Editing a minibinder against a bacterial DUF3368 protein

The target is a bacterial protein containing a DUF3368 domain. Its binding site is mostly helical, with hydrophobic side chains bordered by acidic and basic ones.

Target sequence: MPEGCVVDTSCLIVLDKVGLLSLLCEVYKVIYLPKSVVKEFGENLLPKCIRVIEVSSPLVRIFTDELNLGLGEAETIAYAYEQGMEAVIDDAKARKVAQKLSVKLTGTIGILIKAEKKGVIESSYQVVLKLKETGFRVSDDIVGKLKEK

The starting binder, 63 residues long: DLIERIEGYSDEEFSEFFDALMKLYFNGEGDDELDELIAAIFRRLFKKSPRFRRFFYKRFENQ

Predicted starting complex, target first:
């Protein structure tokens, strides 16, 4: 049974900046992207494991209008919740909503850790240092833990 | 308006919405802005939506 996840825009942007967008297809067999996430990310070349999905859940408008989440985040959470699927989300507020719904969560750094454990990349620590150079914010606590391996 | 929107849901859509809202509400600790916002939504729906009250009472009448 192939493992899949649904991914929000921030992870795509961050991985693209360091030339590691293809990493998603090495960690997961299938990557689901809401249509709004594809629209926000743009018409860049997408890895072949990506499936674009439409999200019609009544929860999306609740998340956007009542909880003030972005549309990509709302669709990512709603799809993950309804499908029982892992979500890749970096925004703190969006992660809290997903957690309250018991959605299995990871983030961009979690993908890097999984890739390192699979031997797809040599060091998640080195990639995170590279991301910090591009302006990506990550806590010193997390960086320290990655250095220790 | 939220009340008008949820009145237009099919029973299936309303059930999905209701189940999610219960999880959001009952998994809250009540000590941050998100939890307060969710609680306010719950109270508004309970006060103003007979359909929401019916789903709520049915959920807790089950044996």
């Amino acid at each position: 049974m192939p493992e899949g996840c649904v991914v929000d825009t921030s992870c795509l942007i961050v991985l693209d900046k360091v030339g590691l967008l293809s990493l998603l297809c090495e960690v997961y067999k299938v990557i689901y992207l809401p249509k709004s996430v594809v629209k926000e990310f743009g018409e860049n070349l997408l890895p072949k494991c990506i499936r674009v999905i439409e999200v019609s859940s009544p929860l999306v408008r609740i998340f956007t209008d009542e909880l003030n989440l972005g549309l990509g985040e709302a669709e990512t959470i709603a799809y993950a919740y309804e499908q029982g699927m892992e979500a890749v989300i970096d925004d703190a507020k969006a992660r809290k909503v997903a957690q309250k719904l018991s959605v299995k969560l990871t983030g961009t750094i979690g993908i890097l850790i999984k890739a390192e454990k699979k031997g797809v990349i040599e060091s998640s620590y080195q990639v995170v240092l590279k991301l910090k150079e591009t302006g990506f914010r990550v806590s010193d606590d997390i960086v320290g833990k990655l250095k220790e391996k | 308006d939220l009340i008008e929107r949820i009145e237009g849901y099919s029973d299936e859509e309303f059930s999905e919405f209701f189940d999610a809202l219960m999880k959001l509400y009952f998994n809250g600790e009540g000590d941050d802005e998100l939890d307060e916002l969710i609680a306010a939504i719950f109270r508004r729906l309970f006060k103003k939506s007979p359909r929401f009250r019916r789903f709520f009472y049915k959920r807790f009448e089950n044996q």

The binder covers the target's P58 to L67 stretch, Y81 and E82, and a lysine-rich segment from K93 to S102. All structures and binding effects here come from computation, not measurement. Each variant makes one edit to the parent, the best design so far, and is compared with it.

1. D32Q neutralizes a binder loop aspartate that forms a salt bridge with the target's K96. The predicted effect is to leave binding about as it is. Glutamine finds no lasting contact, while the binder's Y9 and K23 gain hydrogen bonds elsewhere. The bridge seems dispensable, perhaps because water competes for exposed charges. The parent stays.

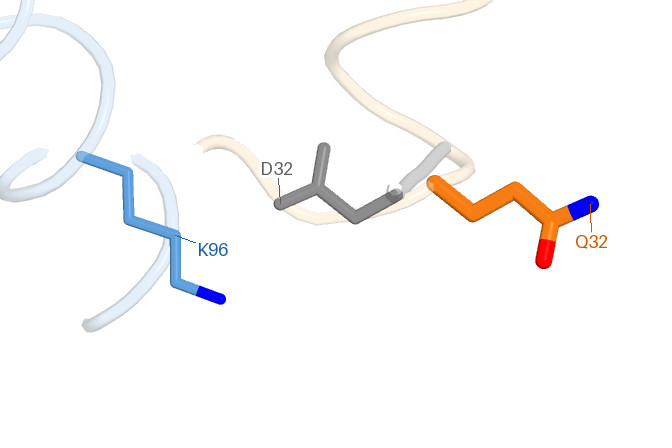
D32Q near the target's K96, with the old side chain gray, the new one orange and target residues blue. Only one of the repeated predictions is pictured each time, with dashes for its possible hydrogen bonds; the discussion ignores those that don't recur across predictions.

2. F60Y adds a hydroxyl to a ring in the binder's fourth helix that has no steady contact with the target. This variant is predicted to bind about as well as the parent. Tyrosine also stays off the interface, which probably explains the indifference. The edit is not kept.

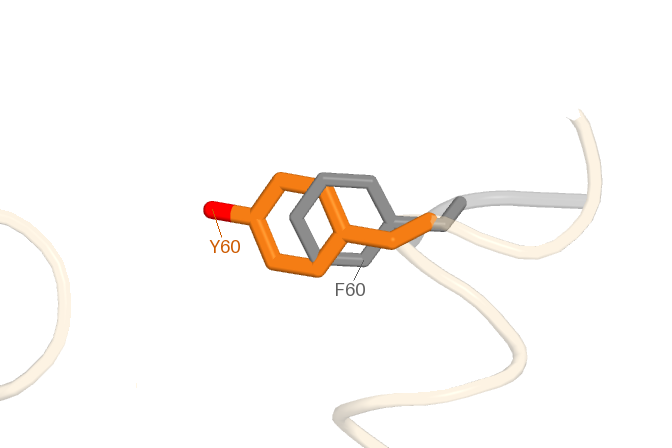
F60Y, with no target residue close enough to draw.

3. L34S shortens a leucine in the binder's third helix that rests against the target's K96, V97 and K100. Computationally, the variant compares unfavorably with the parent. Serine only grazes the target's L67, V97 and K100. A small polar group likely cannot replace leucine's cover of the valine and the lysines' hydrocarbon stems. Leucine remains.

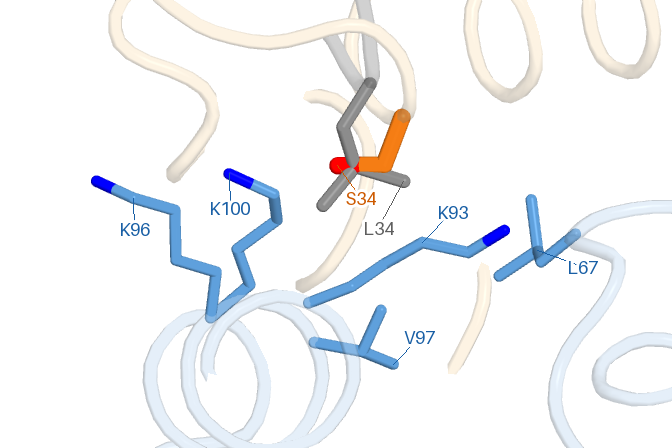
L34S with the target's L67, K93, K96, V97 and K100.

4. Y9F removes the hydroxyl from a binder loop tyrosine lying against the target's P58. With this edit, predicted affinity rises. Phenylalanine keeps the proline contact, and the binder's E16 now meets the target's P58 and E82. The plain ring may suit this nonpolar spot because it has no hydroxyl to keep hydrated, though the contacts do not settle the cause. This variant becomes the parent.

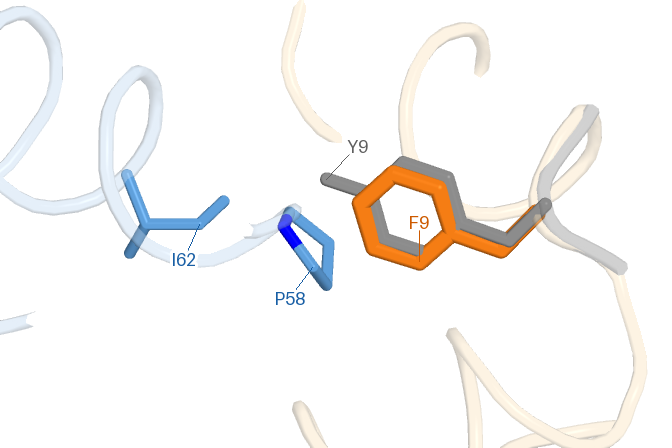
Y9F beside the target's P58 and I62.

5. L34P puts proline in place of the binder leucine that covers the target's K96, V97 and K100. Compared with the parent, the variant shows a loss of predicted affinity. Proline touches only the target's K93, and a new salt bridge from the binder's E33 to that lysine does not make up the difference. As with serine, losing leucine's reach is the likely cost, and proline may also disturb the helix. The edit is dropped.

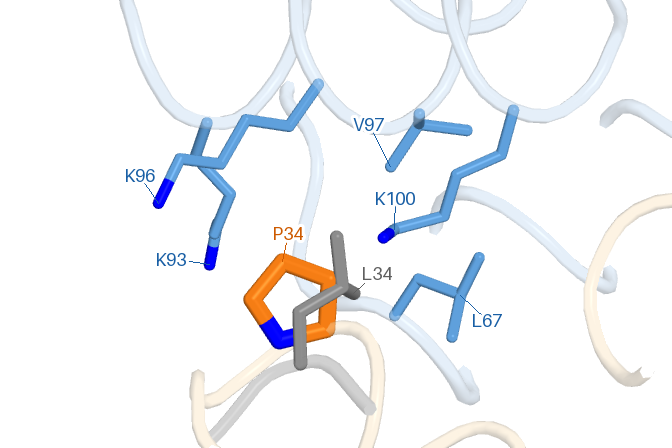
L34P with the target's L67, K93, K96, V97 and K100.

6. R5Y replaces an arginine in the binder's first helix that forms salt bridges with the target's D65 and E66 while lying against the like-charged R61. In predicted binding, the variant is on par with the parent. Tyrosine contacts the target's P58, R61 and I62 and hydrogen-bonds to the P58 backbone. These contacts, with relief of charge repulsion, plausibly offset the lost bridges. Arginine stays.

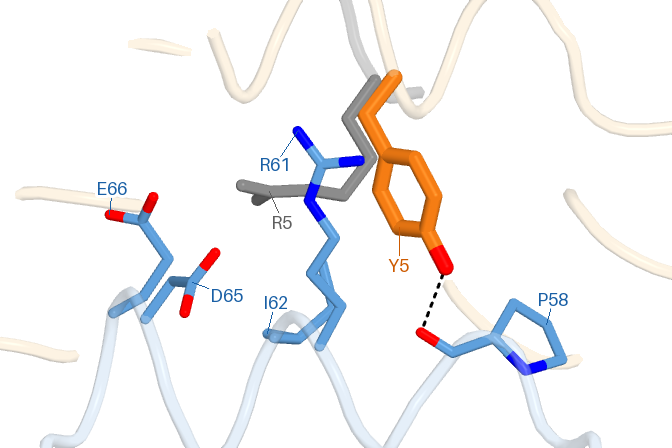
R5Y with the target's P58, R61, I62, D65 and E66.

7. A20I enlarges an alanine in the binder's second helix that sits against the target's L59 and Y81. The predicted effect is to weaken binding greatly. Isoleucine keeps both contacts and reaches the target's L101, but the binder's R5 and E16 lose contacts. The branched side chain probably crowds a space suited to a methyl group, so touching more residues need not mean fitting better. Alanine is retained.

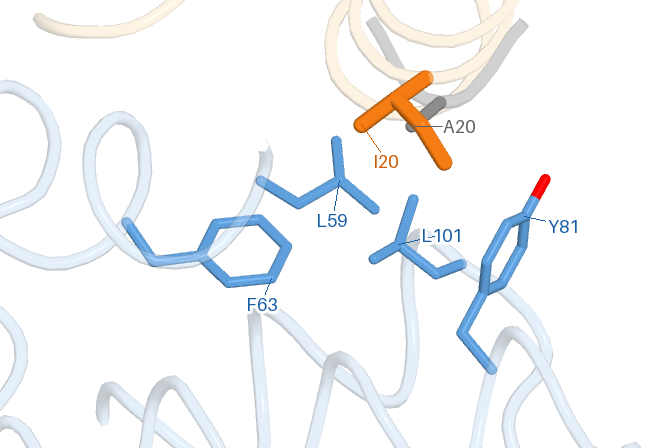
A20I among the target's L59, F63, Y81 and L101.

8. F9M exchanges the binder's ring against the target's P58 for a flexible, sulfur-containing chain. This variant is predicted to be a weaker binder than the parent. Methionine still touches P58, but the binder's E13 and E16 no longer do. Together with Y9F, this suggests that both a flat ring and nonpolar character matter here. Phenylalanine stays.

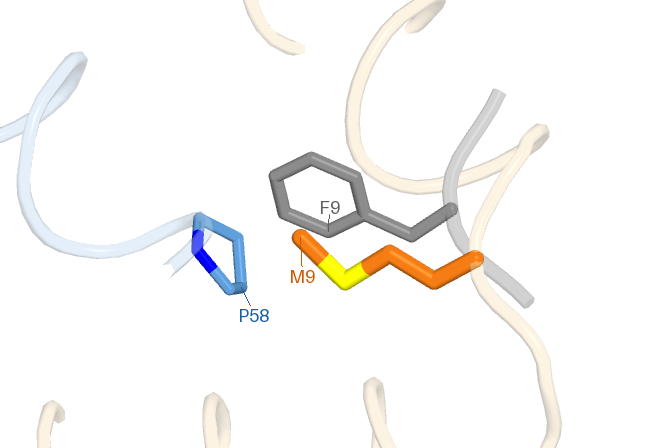
F9M beside the target's P58.

9. L24Q puts a polar amide in place of a leucine in the binder's second helix that contacts the target's K100 and L101. Computationally, the variant binds far less favorably than the parent. No reliable bound arrangement emerges, so its contacts cannot be described. Leucine likely anchors a hydrophobic patch where an amide would give up water without finding partners. The parent is unchanged.

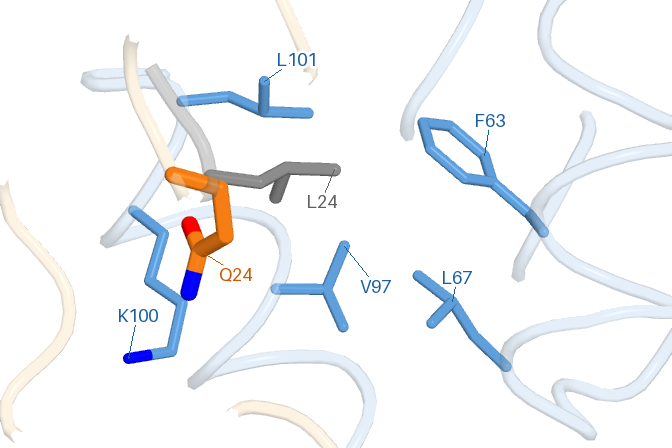
L24Q laid onto the parent's pose, with the target's F63, L67, V97, K100 and L101.

10. E16I replaces a glutamate in the binder's second helix that touches the target's P58 and the like-charged E82. Predicted affinity for the target rises. Isoleucine keeps both contacts and adds the target's L59, while the binder's K23 reaches the target's L101. Removing repulsion and adding hydrophobic contact may both help, and this edit cannot separate them. The variant, carrying Y9F and E16I, becomes the parent.

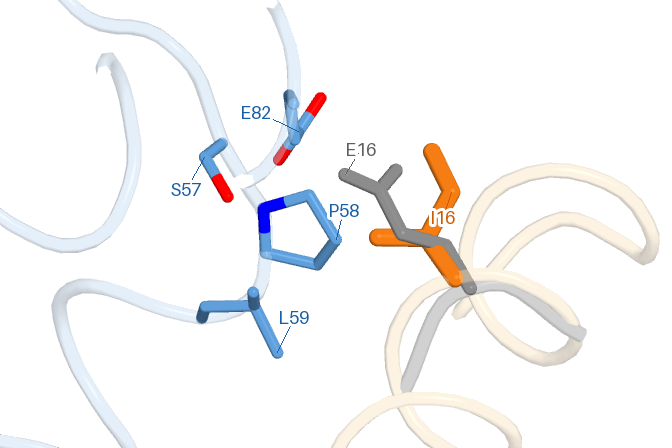
E16I with the target's S57, P58, L59 and E82.

11. S15D adds a negative charge in the binder's second helix, where serine makes no lasting target contact. Relative to the parent, the variant shows essentially no change in predicted affinity. Aspartate finds no partner either and presumably remains in solvent. The edit is not carried forward.

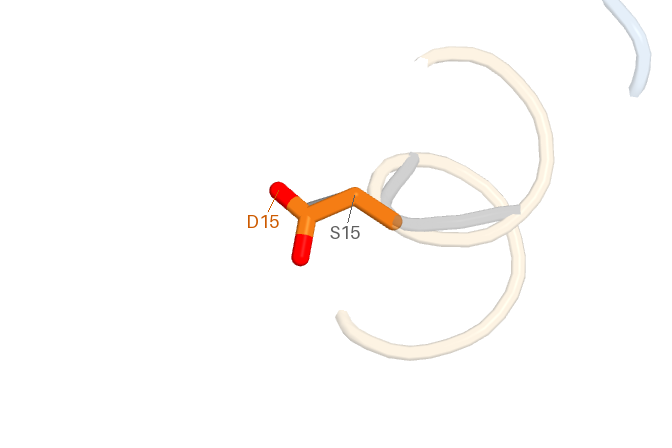
S15D, with no target residue near enough to show.

12. L37Q changes a leucine in the binder's third helix that, in this parent, only brushes the target's E66. The edit is expected to leave the binder level with the parent. Glutamine hydrogen-bonds to the target's N68, K93 and the backbone of E66. These bonds may merely replace bonds to water, yielding little net gain. Leucine stays.

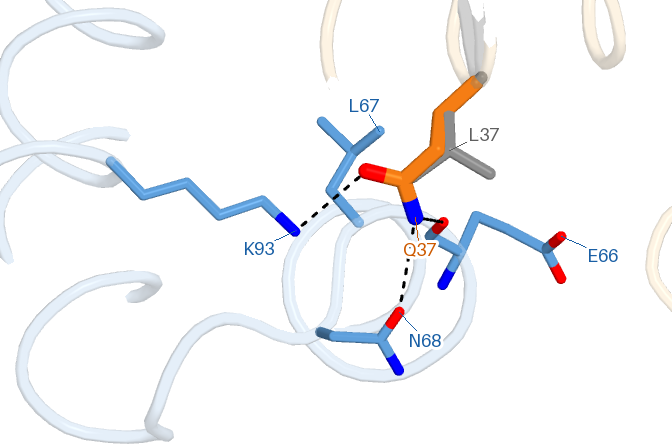
L37Q with the target's E66, L67, N68 and K93.

13. G28S adds a side chain to a binder loop glycine in faint contact with the target's K100. The modelled effect is to leave binding much as it was. Serine hydrogen-bonds to K100, and the binder's N27 gains a backbone hydrogen bond to the same lysine. Polar contacts at this rim again appear to add little. Glycine is kept.

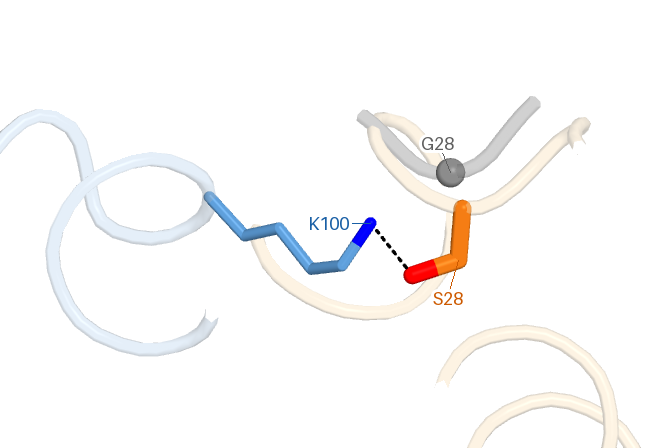
G28S beside the target's K100.

14. R5Y returns on the parent that now carries I16, where the binder's arginine still pairs with the target's D65 and E66 beside R61. The variant is predicted to be about as effective a binder as the parent. Tyrosine lies against the target's R61 and I62 and hydrogen-bonds to the P58 backbone, apparently making the same even trade as before. The parent stands.

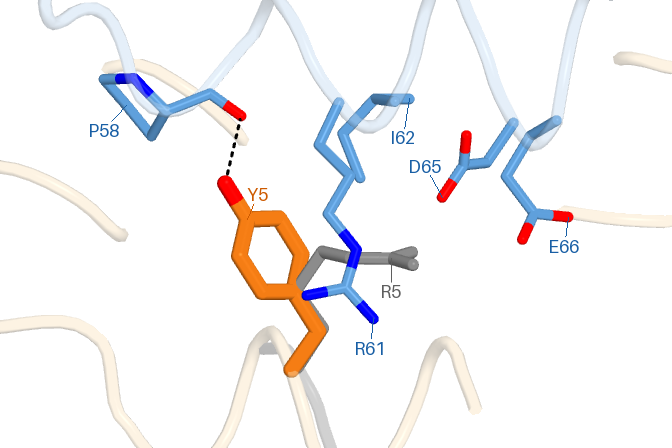
R5Y on the newer parent, with the target's P58, R61, I62, D65 and E66.

15. E13Y puts an aromatic ring in place of a glutamate in the binder's second helix that touches the target's P58. In the computation, the variant compares unfavorably with the parent. Tyrosine contacts the target's S57 and P58 and hydrogen-bonds to S56, including its backbone, while the binder's K23 loses the target's L101. The ring may shift the helix, but the contacts do not clearly explain the result. Glutamate remains.

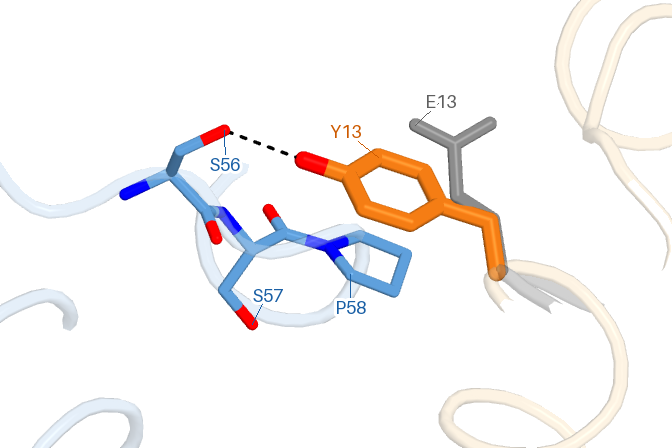
E13Y with the target's S56, S57 and P58.

16. R5E reverses the charge of the binder arginine that touches the target's R61 and bridges to D65 and E66. With this edit, predicted affinity falls. Glutamate keeps only the R61 contact. Since tyrosine gives up the bridges without penalty, the likely cost is placing an acid near two target acids without tyrosine's compensating contacts. The edit is discarded.

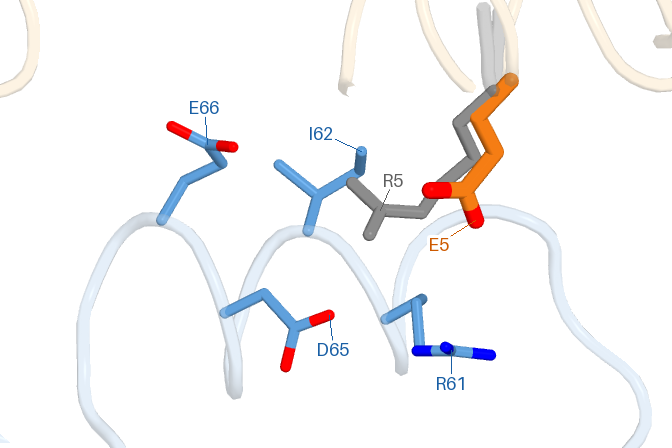
R5E with the target's R61, I62, D65 and E66.

The best design is variant 10, which carries Y9F and E16I. It is predicted to bind far better than the starting binder, and its interface is modelled with confidence.

Final sequence: DLIERIEGFSDEEFSIFFDALMKLYFNGEGDDELDELIAAIFRRLFKKSPRFRRFFYKRFENQ

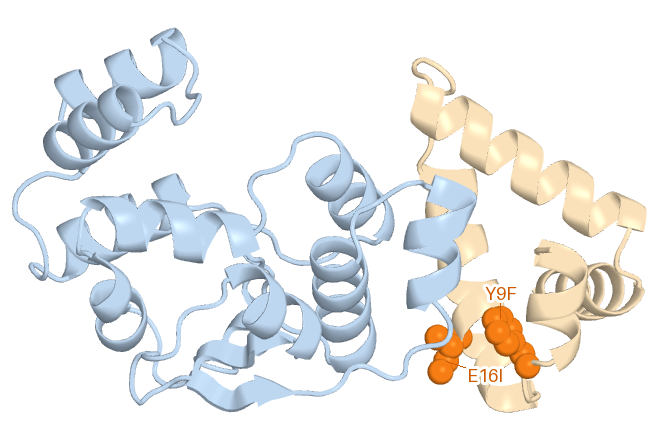
The final complex, with the target pale blue, the binder pale orange and the side chains changed from the start as orange spheres.

Against this target, the predictions favor close-fitting nonpolar side chains. They favor phenylalanine at binder position 9 against the target's P58, isoleucine at 16 against P58, L59 and E82, and a small alanine at 20 against L59 and Y81. Leucines at binder positions 24 and 34 cover the target's K96, V97, K100 and L101. The binder's F17, on the target's I62, and its I38 and I41, on K100 and E66, also line the interface but are untested.

Binder position 5 accepts arginine or tyrosine. Added hydrogen bonds at 28 and 37 bring no predicted gain, the salt bridge at 32 appears optional, and the edits at 15 and 60, off the interface, make little difference. The predictions argue most strongly against bulk at 20 and a polar residue at 24. They also disfavor serine or proline at 34, methionine at 9, tyrosine at 13, and glutamate at 5 or 16, where it lies near the target's own acids.